# Mutating a minibinder against a VOC family protein

An aspartate near the start of a target helix is the most distinctive residue of this site: arginine, histidine and tryptophan side chains from the binder all gather around it. The target is a VOC family protein from Hyphomicrobiales, and the binder is a 90-residue minibinder.

Target sequence: MKDIDDISLNHFSFTVEDLDRTVSFFEQVFNFEILSKGPRDTAMIRAVTGLHDADIVVAFMKGPGFVIEFIEYVGQLRSRRMDMRPCDASFAHLALNVPDLEQVQKRAERYGGRPLGKIGTVDTGPNKGKRLMYIQTWDGVTVEIMGGSPP

Starting binder: MSDEEKAERERKIAELDAQIEAVKAQMLELYASSGASKISASKVADIIDAPDHRPNGELVQAMPSPADIDRMWELHRELRHAKYAKAKLQ

Structure prediction before any mutation:
């Protein structure tokens, strides 16, 4: 009888409005590696999502210690950004440790990311002392970048 | 397919062809008005028509402002979607 301890992470996924730009952003800003990119079988995708007009292109990327998938719906169900904020239910973000918070911020901004707010410092917990900020892409994918000790 | 249905399909394809050409012209204008103008016109055309349709890092670095980068990606996405829609009608 299999134990629930046999469960393991396969990947995370975000639906995005612009797959090519998203892939370029994660490649250029965070050095993620493209594992695969292309269309998917529409019959299977329509069955598993329950969206009868679904048609998608997908990229799988290798990040540091995980795999991430980005999906763009095309055609009739063309992916469109929802205007979600950190306080909205189902909002999600990815958190990455970075060596130089300001350098990564500047690079992210060059590639189309925008800060949601100011840089903060964690005052409790396992990340105490780290500085952090949220960077959001044009499609609303949110990356929390966390640096080392404050200067 | 009825004659009316064939005419409507052909009208939609013609609209998409016009959109594709207009987007390509806007992309060429954007590249000409930026540092990307140092790249030959034939190479710019190859980048616009590349199979993966992704502008490369050289083009991103050639753009003079974040707004120009945003517009470059918006045009690229519009081109991809118009080509996809056209392919579905053929």
């Amino acid at each position: 009888m299999k134990d629930i301890d046999d469960i393991s992470l396969n990947h995370f996924s975000f639906t995005v409005e612009d797959l090519d730009r998203t892939v370029s952003f994660f490649e250029q800003v965070f050095n993620f590696e493209i594992l695969s990119k292309g269309p998917r079988d529409t019959a299977m995708i329509r069955a598993v999502t329950g969206l009868h007009d679904a048609d998608i292109v997908v990229a799988f990327m290798k990040g540091p210690g995980f795999v991430i998938e980005f999906i763009e719906y095309v055609g009739q169900l063309r992916s469109r950004r929802m205007d979600m904020r950190p306080c909205d239910a189902s909002f999600a973000h990815l958190a990455l440790n970075v060596p130089d918070l300001e350098q990564v911020q500047k690079r992210a901004e060059r590639y189309g990311g925008r800060p949601l707010g100011k840089i903060g410092t964690v005052d409790t917990g396992p990340n105490k002392g780290k500085r952090l900020m949220y960077i959001q892409t044009w499609d609303g994918v949110t990356v929390e970048i966390m640096g080392g000790s404050p200067p | 397919m009825s004659d009316e249905e064939k005419a409507e399909r052909e009208r939609k394809i013609a609209e998409l062809d016009a959109q594709i050409e207009a987007v390509k012209a806007q992309m060429l204008e954007l590249y000409a008005s930026s540092g990307a103008s140092k790249i030959s016109a034939s190479k710019v055309a190859d980048i616009i028509d590349a199979p993966d349709h992704r502008p490369n890092g050289e083009l991103v670095q050639a753009m003079p402002s974040p707004a120009d980068i945003d517009r470059m990606w918006e045009l690229h996405r519009e081109l991809r979607h118009a080509k996809y829609a056209k392919a579905k009608l053929q």

That aspartate is target Asp20. Binder helix 4 runs past it and across a largely acidic surface, while helix 3 reaches target Glu27, Arg110 and Tyr111. All structures and binding effects here are computed, not measured.

## Trial 1: p.Arg54Leu + p.Arg77Pro

The pair p.Arg54Leu + p.Arg77Pro is a large predicted loss for binding. In the starting design, binder Arg54 forms a salt bridge with target Glu27 and a hydrogen bond with Ser24, while binder Arg77 lies against target Glu17 and Asp18. The variant cannot be placed reliably. Proline probably disrupts helix 4, though the trial does not separate the two mutations.

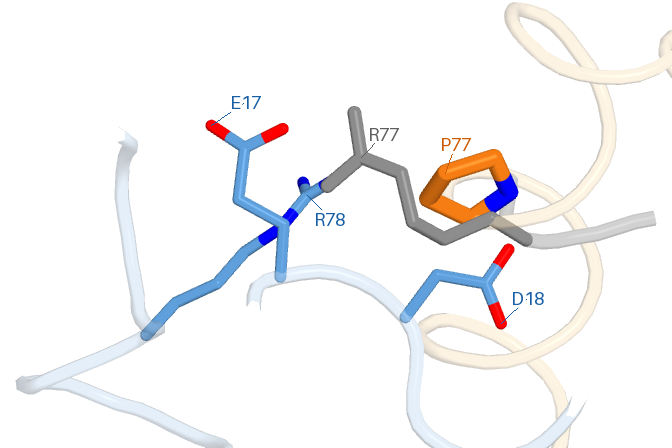
The p.Arg77Pro site, with the old side chain gray, the new one orange, and target Glu17, Asp18 and Arg78 blue. Here and below, any dashes link polar atoms that lie close in one sampled model; some don't hold up in repeat predictions, and the text doesn't count them.

## Trial 2: p.His53Asn

Model output for p.His53Asn shows essentially unaltered binding to the target. Neither side chain holds a steady contact here. Nearby interactions drop out, including the salt bridge from binder Arg54 to target Glu27, at no evident cost. The histidine stays.

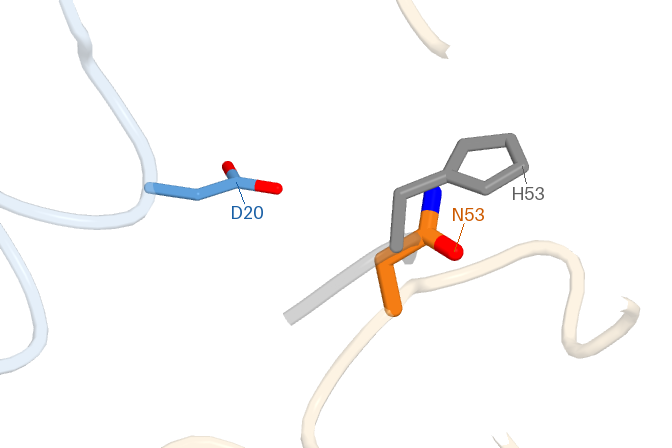
The p.His53Asn site, shown with target Asp20.

## Trial 3: p.Arg54Met

In silico, p.Arg54Met should not appreciably alter affinity for the target. Methionine gives up arginine's polar bonds to target Ser24 and Glu27 and only grazes Asp20. Binder Val60 and Met63 lose backbone hydrogen bonds to target Arg110, while binder Gln61 settles against target Tyr111. Arg54 is kept but looks dispensable, which points toward the proline as the problem in trial 1.

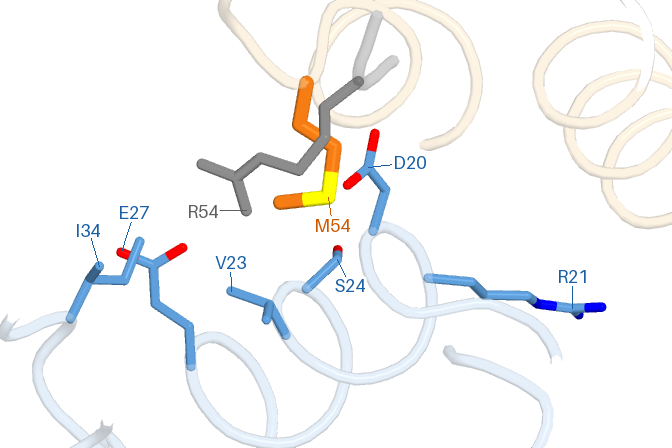
The p.Arg54Met site among target Asp20, Arg21, Val23, Ser24, Glu27 and Ile34.

## Trial 4: p.Asp52Pro + p.Tyr84Asp

According to the structural model, p.Asp52Pro + p.Tyr84Asp decreases binding to the target. Binder Asp52, in a loop, only brushes the target, whereas Tyr84 on helix 4 hydrogen-bonds to target Asp55 and rests against Val74. No dependable complex emerges. An aspartate facing target Asp55 could be repelled, and proline could restrict the loop, so either may contribute.

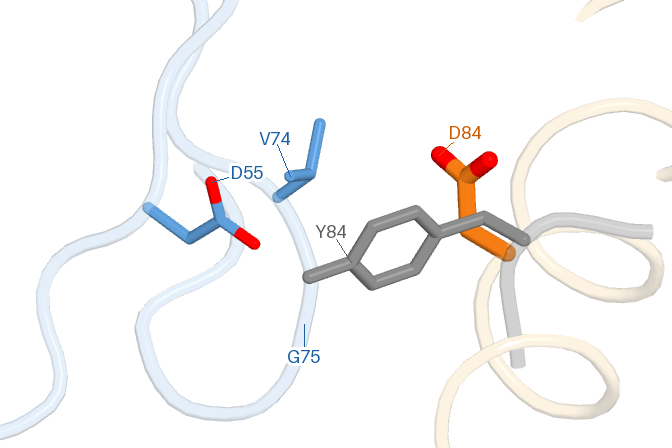
The p.Tyr84Asp variant laid onto the earlier pose, with target Asp55, Val74 and Gly75.

## Trial 5: p.Gln61Asp + p.Tyr84Ser

For the binder carrying p.Gln61Asp + p.Tyr84Ser, predicted association is disfavored relative to the best design so far, still the starting one. Binder Gln61 makes a backbone hydrogen bond to target Arg110; the variant's contacts are too uncertain to read. Aspartate may weaken helix 3, and serine is probably too short to replace the tyrosine ring against target Asp55 and Val74.

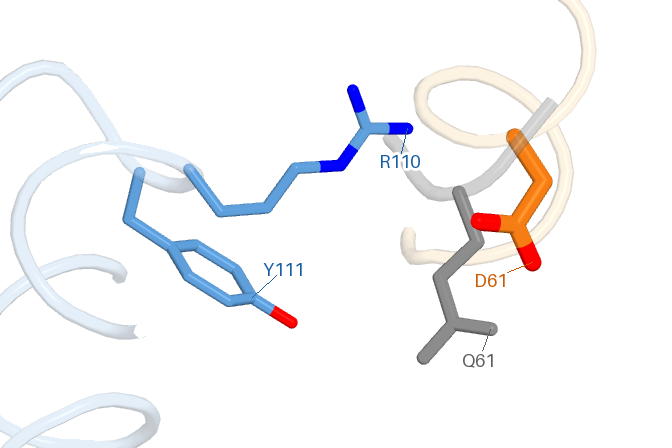
The p.Gln61Asp site beside target Arg110 and Tyr111.

## Trial 6: p.Val60Leu + p.Arg80Glu

The combination p.Val60Leu + p.Arg80Glu is a computed loss for binding. Binder Val60 leans on target Tyr111, and binder Arg80 forms salt bridges with target Asp18, Asp20 and Glu72. The variant finds no convincing position. Placing a carboxylate in that acidic cluster is a plausible cause, although leucine's share is unknown.

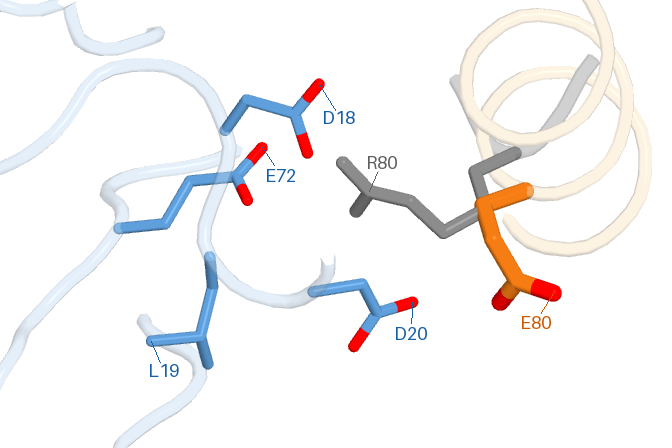
The p.Arg80Glu site with target Asp18, Leu19, Asp20 and Glu72.

## Trial 7: p.Asp52Thr

Model output for p.Asp52Thr indicates impaired binding to the target. Binder Asp52 makes only glancing contact with target Asp20 and Lys37, yet with threonine the binder no longer docks reliably. The contacts do not explain this; the aspartate may help shape its loop.

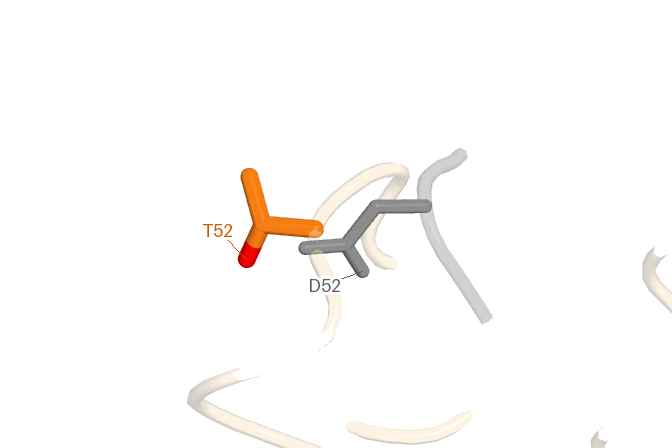
The p.Asp52Thr site, with no target residue close enough to draw.

## Trial 8: p.Val60Asp + p.Asp70Tyr

In silico, p.Val60Asp + p.Asp70Tyr should sharply lower affinity for the target. The first mutation puts a charge where binder Val60 meets the ring of target Tyr111, and the second removes the acid that pairs with target Arg21. Both seem chemically unsuitable, but the resulting complex is uncertain and neither can be singled out.

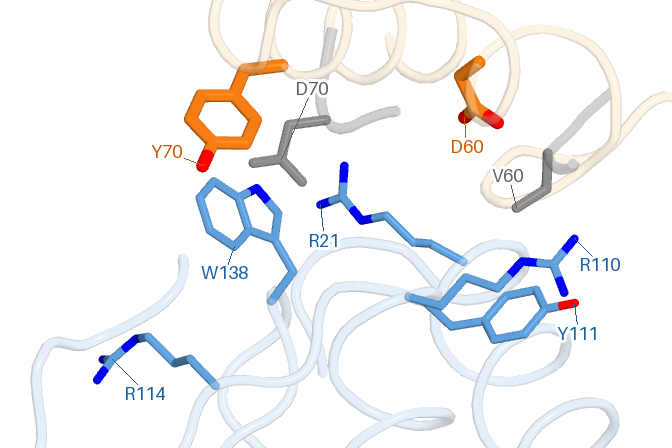
The p.Val60Asp + p.Asp70Tyr sites with target Arg21, Arg110, Tyr111, Arg114 and Trp138.

## Trial 9: p.Arg80Tyr

According to the structural model, p.Arg80Tyr decreases binding to the target. Neutral tyrosine cannot form arginine's salt bridges to target Asp18, Asp20 and Glu72, and no trustworthy arrangement is found. Since this mutation comes alone, it suggests that the cluster needs a long, positively charged partner.

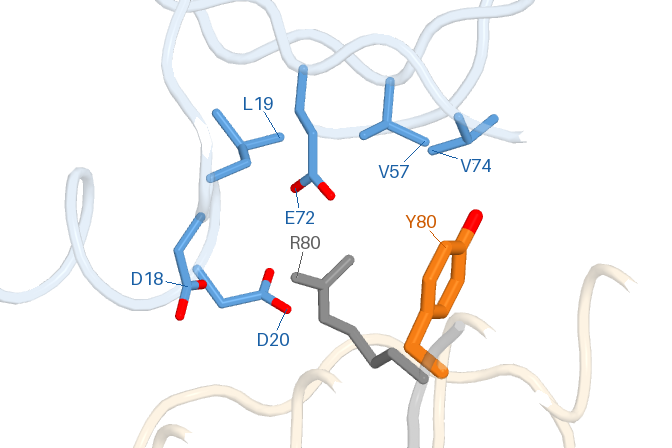
The p.Arg80Tyr site with target residues including Asp18, Asp20, Val57 and Glu72.

## Trial 10: p.Gly57Ala + p.Gln61Met

For the binder carrying p.Gly57Ala + p.Gln61Met, modelled association is favored over the best design so far. Binder Ala57 lightly touches target Ser24, where glycine has no steady contact. Binder Met61 lies against target Arg110 and Tyr111, replacing a backbone hydrogen bond with packing.

Elsewhere, binder His53 now rests on target Asp20 and Val23 and hydrogen-bonds to Glu27. Binder Val60 releases target Arg110 and Tyr111, and binder Arg54 leaves target Asp20. Alanine may steady helix 3 while methionine supplies a flexible nonpolar surface. Both mutations are carried forward and share the credit.

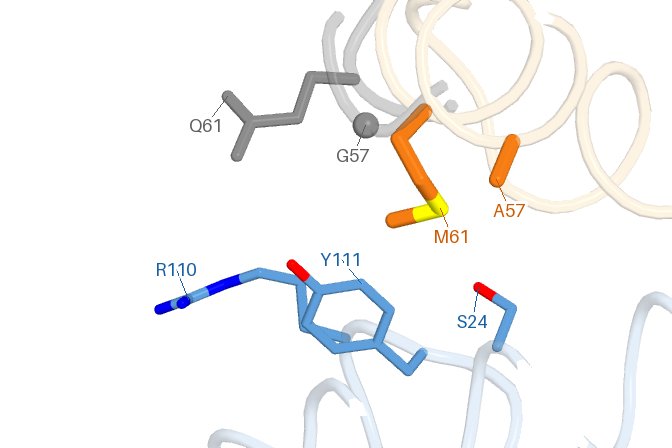
The p.Gly57Ala + p.Gln61Met sites, the old binder laid onto the new pose, with target Ser24, Arg110 and Tyr111.

## Trial 11: p.Lys12Arg + p.Pro51Gly

The pair p.Lys12Arg + p.Pro51Gly is a predicted gain for binding. Binder position 12, on helix 1, has no steady target contact before or after. Gly51, unlike the proline, just reaches target Asp20, and binder His76 recovers the hydrogen bond to Asp20 seen at the start. A more flexible loop may let the binder settle, but neither mutation is tested alone. Both are kept.

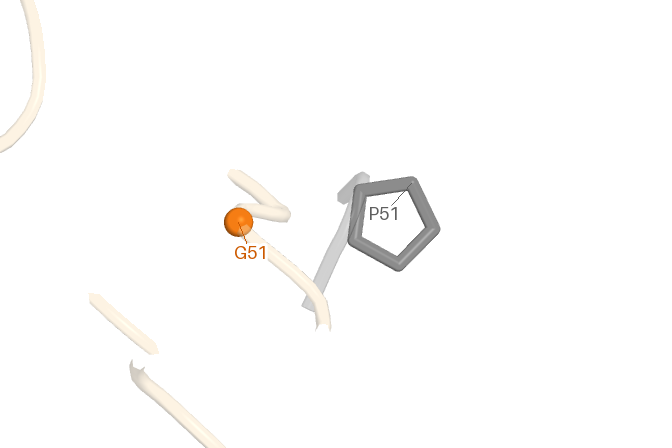
The p.Pro51Gly site, with no target residue within drawing range.

## Trial 12: p.Glu78Lys

Model output for p.Glu78Lys shows about the same binding to the target. Binder Glu78 has a salt bridge with target Arg78, whereas lysine finds no steady partner. Meanwhile, binder Arg77 switches its salt bridge from target Glu17 to Glu72. The glutamate seems optional, though it remains in the design.

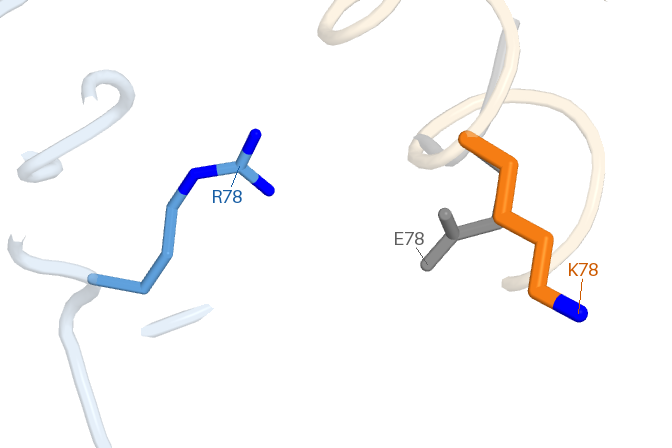
The binder's p.Glu78Lys site beside target Arg78.

## Trial 13: p.Arg80His + p.Tyr84Ser

In silico, p.Arg80His + p.Tyr84Ser should lower affinity for the target. Binder His80, shorter than arginine and mostly neutral, loses the salt bridges to the acidic cluster and merely skims target Val57. Binder Ser84 loses the hydrogen bond to target Asp55 and the ring's packing, keeping only slight contact with Val74. Both replacements appear to lack the necessary reach, and neither is retained.

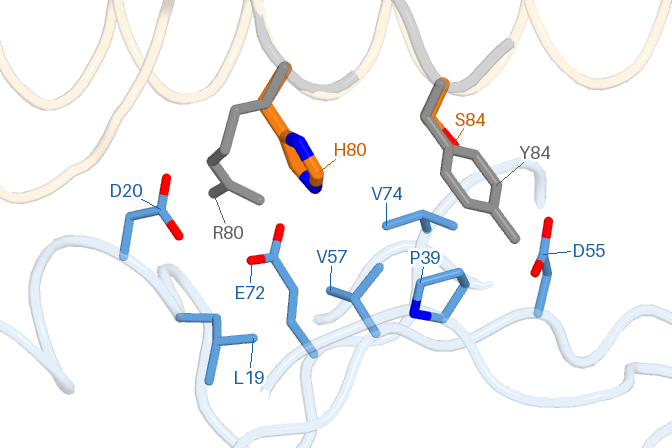
The p.Arg80His + p.Tyr84Ser sites with target residues including Asp20, Asp55, Val57, Glu72 and Val74.

## Trial 14: p.Asn56Met

According to the structural model, p.Asn56Met increases binding to the target. Neither residue contacts the target steadily, so the interface offers no explanation. Methionine favors helices more than asparagine does and may stabilize binder helix 3. The mutation is carried forward.

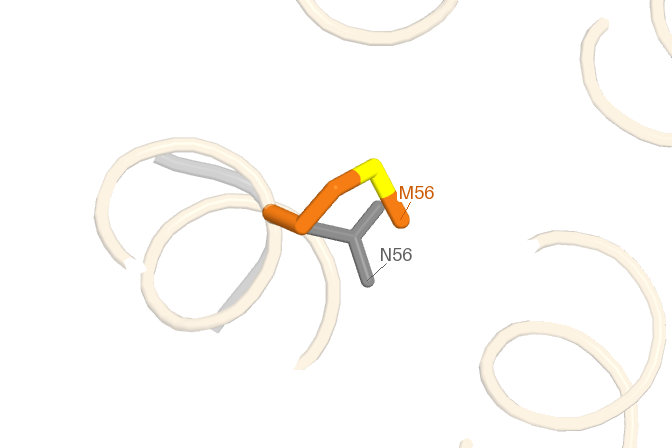
The p.Asn56Met site, with no target residue near enough to show.

## Trial 15: p.Arg54Met + p.Arg77Glu

For the binder carrying p.Arg54Met + p.Arg77Glu, predicted association is strongly disfavored relative to the best design so far. Binder Arg54 and Arg77 form salt bridges with target Glu27 and Glu17, respectively; the variant has no credible placement. Because p.Arg54Met alone is neutral in trial 3, glutamate facing target Glu17 and Asp18 is the likelier cause, although that comparison uses an earlier design.

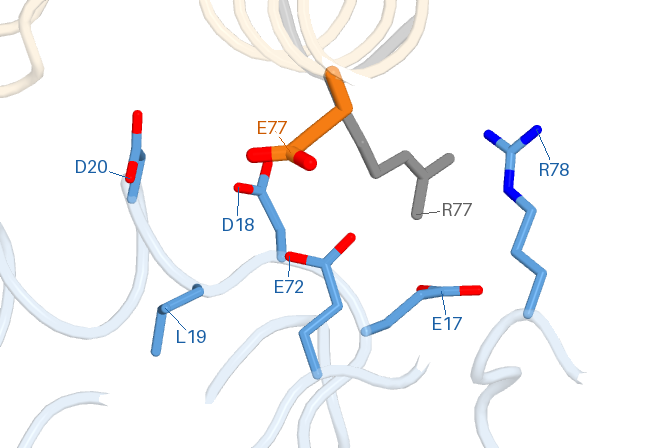
The p.Arg77Glu variant laid onto the earlier pose, with target residues including Glu17, Asp18, Glu72 and Arg78.

## The final design

The best design overall comes from trial 14 and carries p.Lys12Arg + p.Pro51Gly + p.Asn56Met + p.Gly57Ala + p.Gln61Met. It is predicted to bind far better than the start, with a confidently modelled interface.

Final binder: MSDEEKAERERRIAELDAQIEAVKAQMLELYASSGASKISASKVADIIDAGDHRPMAELVMAMPSPADIDRMWELHRELRHAKYAKAKLQ

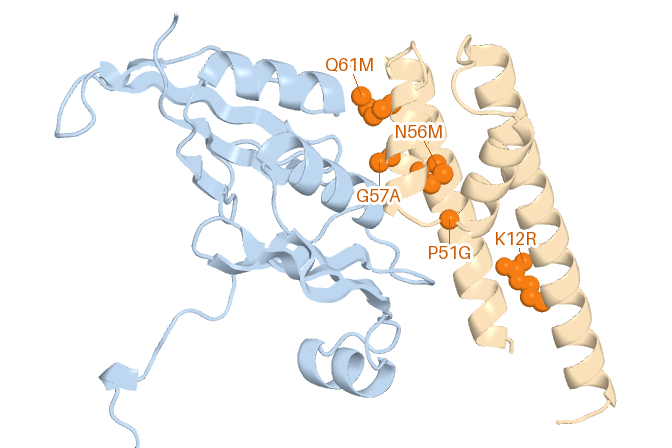
The final complex, with the target pale blue, the binder pale orange, and side chains that differ from the start as orange spheres.

## What this target wants

The predictions favor a binder helix 4 that complements the target's charges. The clearest requirement is a long, positive side chain at binder position 80, where arginine meets target Asp18, Asp20 and Glu72. Binder Arg77 against target Glu17, Tyr84 against target Asp55 and Val74, and Asp70 against target Arg21 also look worth keeping, though they are changed only in pairs. Binder Trp73, His76, His81 and Lys88 complete this face but are untested.

On helix 3, the predictions favor helix-forming residues at positions 56 and 57, together with a nonpolar Met61 against target Arg110 and Tyr111. In that setting, binder His53 engages target Asp20, Val23 and Glu27. In the preceding binder loop, they favor keeping Asp52 and perhaps placing glycine at 51. The salt bridges from binder Arg54 and Glu78 appear less important.

The modelled losses argue against acidic side chains facing the target's acids, proline within helix 4, and short replacements for binder Arg80 or Tyr84.